The starting design is a 67-residue minibinder that lays two helices against a HEPN domain-containing protein from Nitrospirota.

Target: MKERLMQARESMEEAKLLHKEKVGNKLVLAKLYHAMIYCLFALFRIKEIGHLTHADIIERFEKEYVMPGFFDASILKVLRHVYDLTHECDCEHMPVPADDDIRLTMQTAEEFITQTENCFKKM

Starting binder: NEEDFAGLTIEERRALKERLIRILRRLLRKDIAKVIKSGTLPDERLRMIKMLIQKIIKLENIDPEAN

All structures and binding effects here are computed, and only experiments could confirm them.

Binder helix 1 follows an acidic stripe, with R19, K30 and K34 pairing with target glutamates while I23 and L27 cover target L17 and L18. On helix 2, M48, M51 and L52 settle over a patch formed by target L27, A30 and their neighbours.

We begin with L24→M, at a binder leucine resting against target V23. This variant's affinity is estimated to be far lower than the starting design's. No reliable bound arrangement emerges, perhaps because the longer, more flexible methionine fits poorly here.

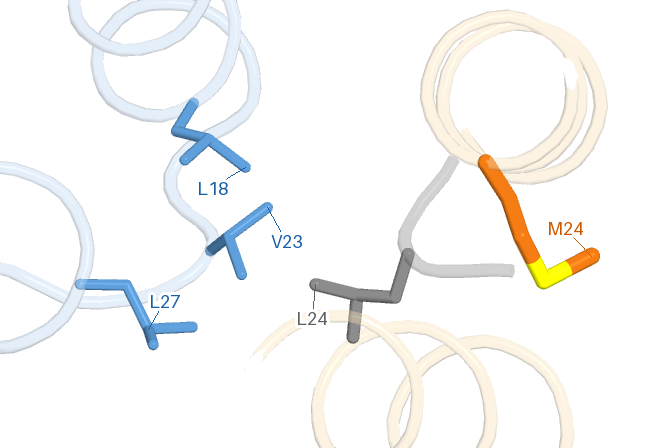
L24→M beside target L18, V23 and L27, with the old side chain gray, the new one orange and target residues blue. Dashes in these pictures mark polar contacts in a single prediction; only those that persist from model to model count as bonds in the text.

The next step is L20→F/K34→H. Binder L20 grazes target E21 and V23, and K34 forms a salt bridge with target E10. Predicted affinity after these swaps: sharply reduced. The binder has no convincing placement, and either the bulky ring or the mostly uncharged histidine could be responsible.

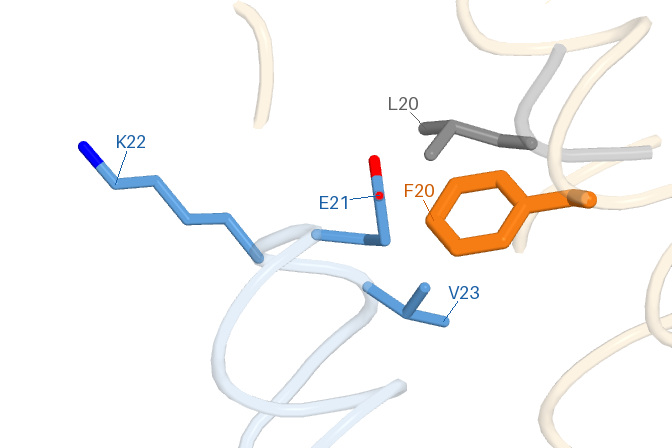
L20→F laid onto the earlier design's pose, near target E21, K22 and V23.

R19→Y/Q54→K replaces an arginine paired with target E21 and a glutamine hydrogen-bonded to target E92. With these swaps, the complex is expected to form far less readily. Its geometry is too uncertain to read, though losing a charge pair is a plausible cost.

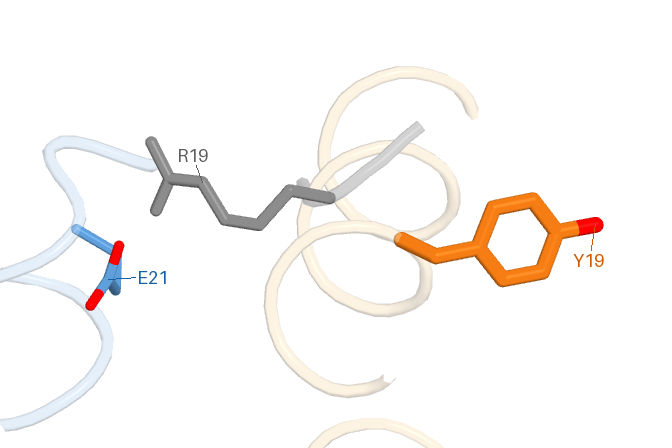
R19→Y beside target E21.

Let's talk about K30→Y/R45→K. Binder K30 bridges target E10 and E14, while R45 hydrogen-bonds to target Y38. The pair badly hurts predicted binding and leaves no dependable pose. Tyrosine lacks the charge to hold two glutamates, and lysine may not match arginine's reach.

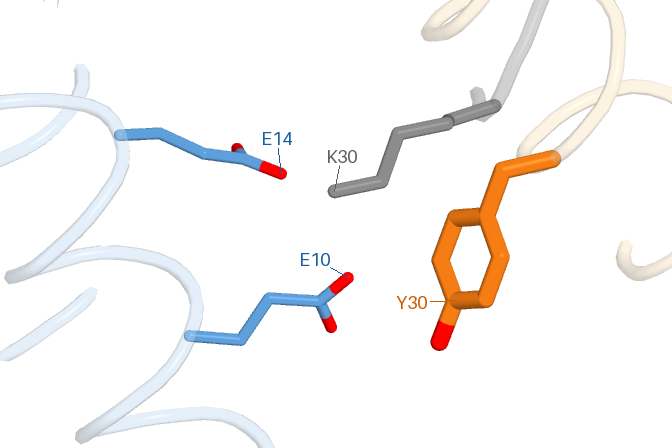
K30→Y laid onto the earlier design's pose, with target E10 and E14.

In I21→L/E44→Y, the isoleucine has no lasting target contact, and the glutamate lies against target H34 and H54. Estimated affinity falls far below that of the starting design, still the current lead. Without a trustworthy bound structure, contacts cannot tell us which swap matters.

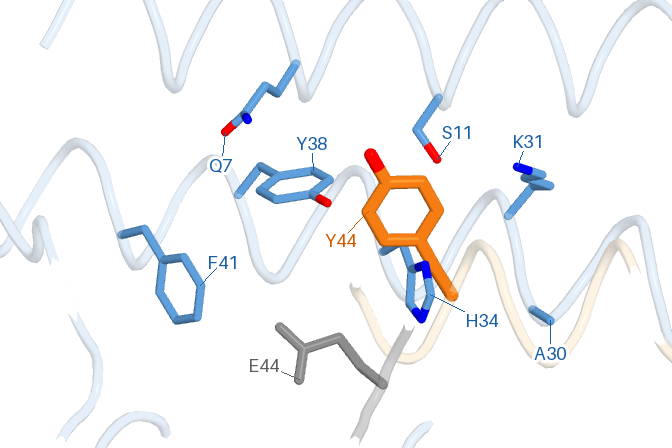
E44→Y laid onto the earlier design's pose, with target residues including H34, Y38 and F41.

L20→N changes only the leucine that brushes target E21 and V23. Predicted affinity: improved, making this the current lead. The asparagine nestles against target V23, although binder D31 loses its salt bridge to target K31. A compact polar side chain may suit this partly charged edge better than leucine.

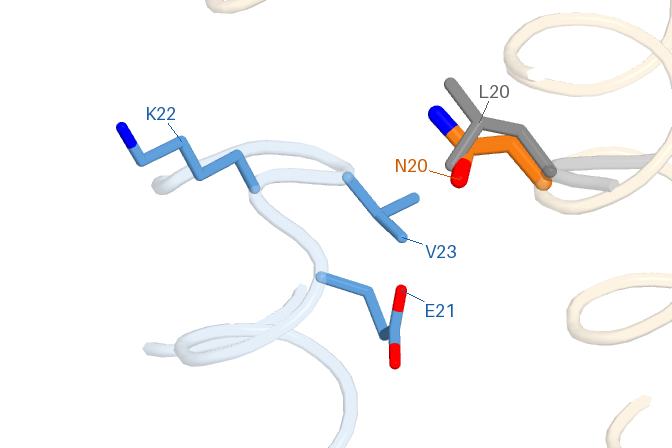
L20→N beside target E21, K22 and V23.

On that background comes L16→R/E44→Y. Binder L16 makes no consistent contact, and E44 sits by target H34 and H54. The complex is predicted to form more readily, so both swaps join the lead. R16 leans on target K22 and hydrogen-bonds to its backbone, while Y44 meets target H34, Y38, F41 and H54, a natural setting for an aromatic ring. Either could contribute, and the tyrosine's earlier showing alongside I21→L suggests that context matters.

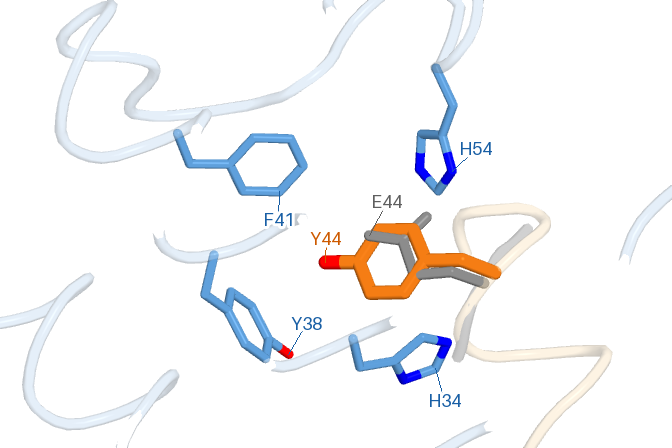
E44→Y among target H34, Y38, F41 and H54.

Consider K50→I, at a binder lysine with no regular partner on the target. It makes little difference to predicted binding, and the lead stays. Isoleucine finds no partner either, and the bridge from binder D31 to target K31 returns without evident benefit.

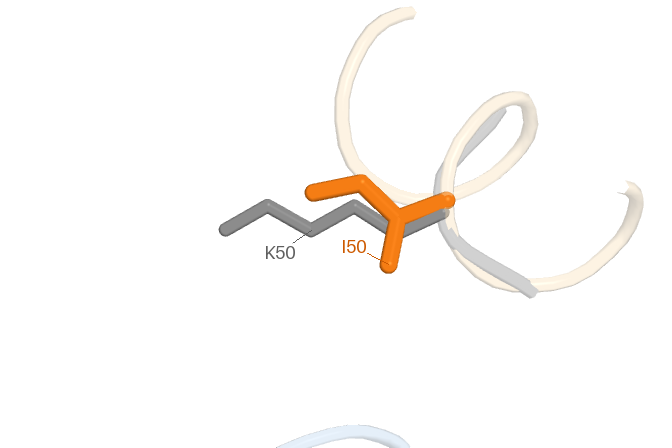
K50→I, with no target residue close enough to draw.

E11→A/Q54→L alters a glutamate outside the interface and a glutamine that now only skims target C91 and E92. Affinity is estimated to be close to the current lead's, and neither swap is kept. Neither new residue holds a contact, suggesting there is little here to lose.

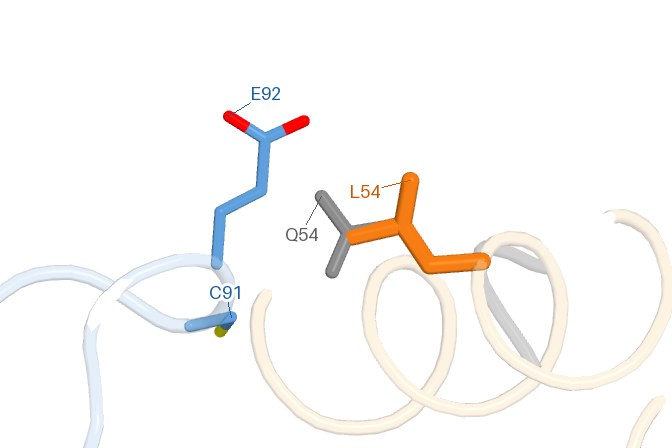
Q54→L near target C91 and E92.

N20→S/R45→H changes the asparagine against target V23 and the arginine bonded to target Y38. Computed affinity: reduced. Serine scarcely reaches V23, and histidine loses touch with the target, so shorter reach may cost at either site. Binder D31 regains target K31 but also sits near the like charge of target E14.

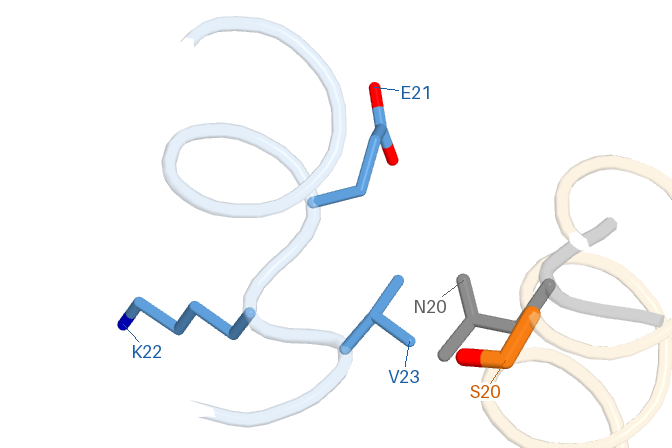
N20→S beside target E21, K22 and V23.

With R19→Y/R47→I, two binder arginines change: one pairs with target E21, and the other hydrogen-bonds to target H87 and touches C91. The complex is expected to form much less readily. Y19 still rests on E21 but cannot form a salt bridge, and I47 has no stable contact. Both lost polar links could matter.

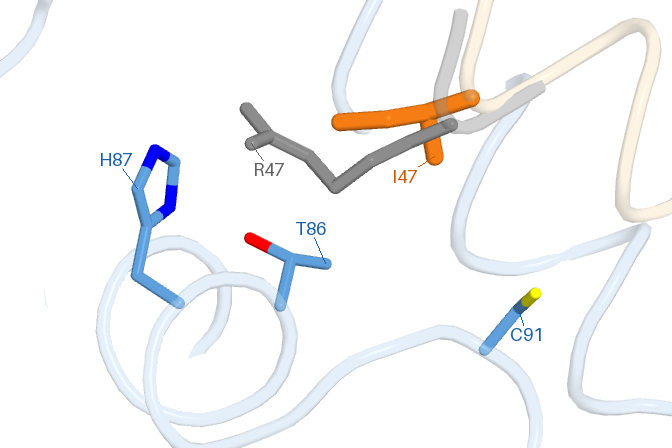
R47→I near target T86, H87 and C91.

Now take R16→L/K58→A. Binder R16 holds target K22, whereas K58 has no persistent contact. The pair hurts modelled binding. Neither replacement engages the target, making the lost hold on K22 the likelier cause, though this step does not isolate it. Binder D31 again pairs with target K31.

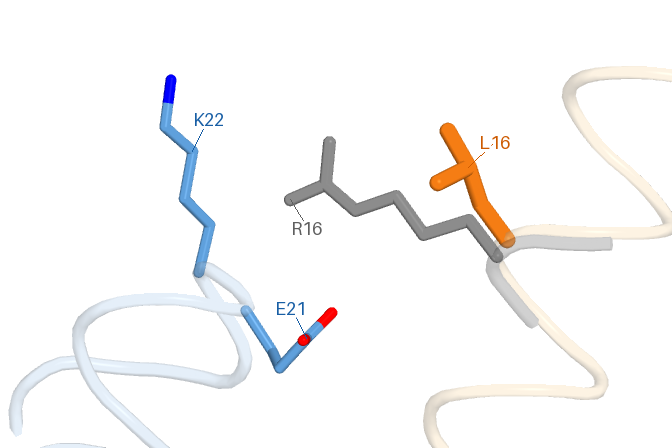
R16→L beside target E21 and K22.

K55→E reverses the charge of a lysine that lies across target V23 and L27 and hydrogen-bonds to the V23 backbone. Estimated affinity is lower than the current lead's. Glutamate keeps only the L27 contact, probably because it is shorter and its side chain cannot donate that hydrogen bond.

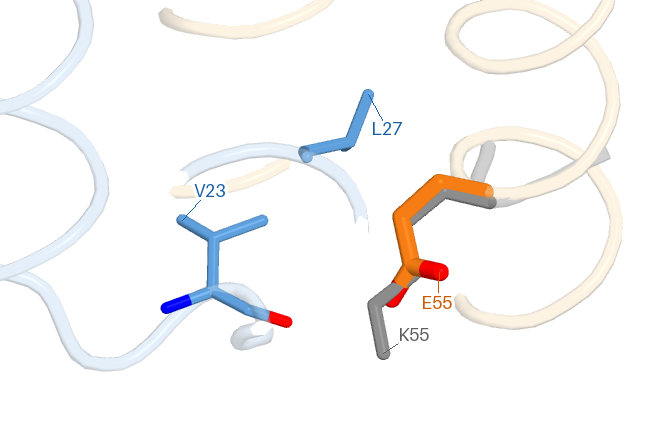
K55→E beside target V23 and L27.

L24→A/M48→F trims the leucine on target V23 and puts a ring in place of the methionine on target A30, K31 and H34. Predicted affinity: improved, and both swaps are carried forward. F48 keeps methionine's partners and adds target L27. A24 lets go of target V23, but binder I23 picks it up, while binder N20 and Y44 gain hydrogen bonds to the target's K22 backbone and Y38, respectively. The ring may fill its patch better, and alanine may let the helix settle where methionine could have crowded it.

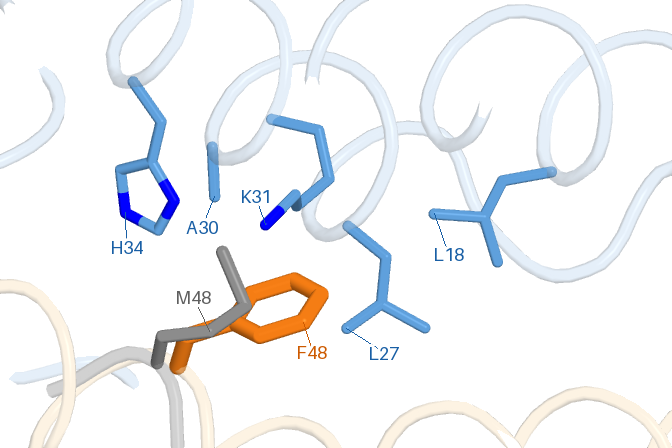
M48→F among target L18, L27, A30, K31 and H34.

K50→I comes up again, with the lysine now just brushing target C91. The complex is expected to form about as readily, so the lead is unchanged. Isoleucine sits against C91, binder R47 moves its hydrogen bond from target H87 to the T86 backbone, and binder N20 shifts its own from the backbone of target K22 to that of E21. These trades appear to cancel.

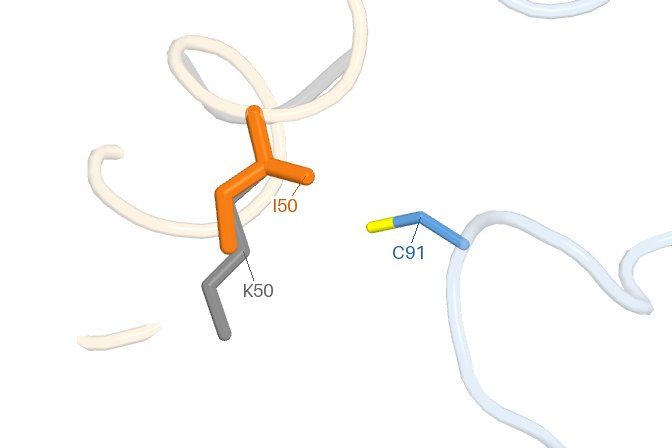
K50→I beside target C91.

Let's look at F48→Y/K55→Y. Binder F48 covers target L27, A30, K31 and H34, and K55 holds target V23 and L27. The pair greatly weakens predicted binding. Both tyrosines keep those partners, including the backbone hydrogen bond, and binder R16 slips off target K22, so contacts hardly explain so large a drop. Burying a hydroxyl at position 48 is one possible cost, and losing the charge at 55 is another.

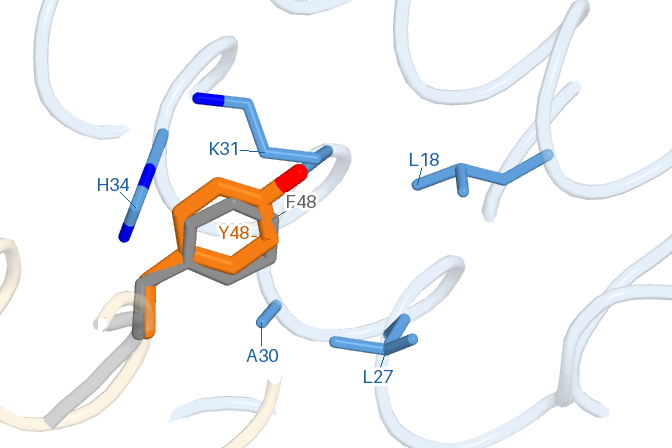
F48→Y among target L18, L27, A30, K31 and H34.

The best design overall carries L16→R/L20→N/L24→A/E44→Y/M48→F and is predicted to bind far better than the start.

Final binder: NEEDFAGLTIEERRARKERNIRIARRLLRKDIAKVIKSGTLPDYRLRFIKMLIQKIIKLENIDPEAN

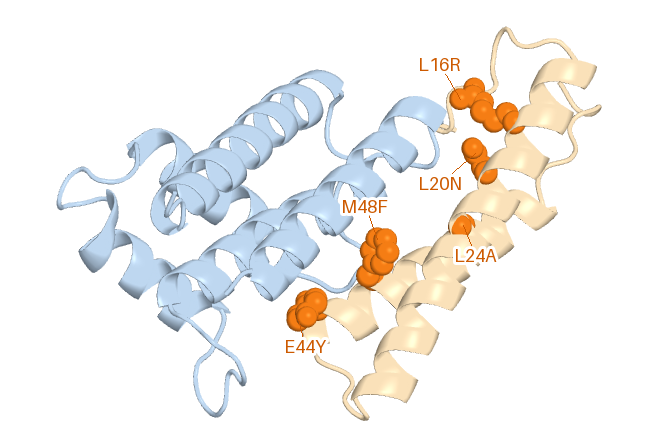
The whole final complex, with the target pale blue, the binder pale orange and side chains that differ from the start as orange spheres.

So what does this target want? On binder helix 1, the predictions favor positive charges at 19, 30 and 34, facing target E21, E14 and E10, with hydrophobic residues at 23 and 27 between them. Beside the target's K22 and V23 loop, they favor asparagine at 20, the only gain traced to a single swap, along with arginine at 16 and a small residue at 24.

On helix 2, they favor tyrosine at 44 among the target's rings, and phenylalanine at 48 alongside binder M51 and L52 on the patch around target L27. Long, positive hydrogen-bond donors at 45, 47 and 55 reach target Y38, H87 and the V23 backbone. Binder positions 11, 50 and 54 look more forgiving, at least of the nonpolar swaps tried, and the salt bridge from binder D31 seems dispensable.

The predictions argue directly against methionine at 24 and glutamate at 55. They also discourage replacing the interface's arginines and lysines, putting phenylalanine or serine at 20, or adding a hydroxyl at 48, though these warnings come from paired swaps whose separate effects are unknown.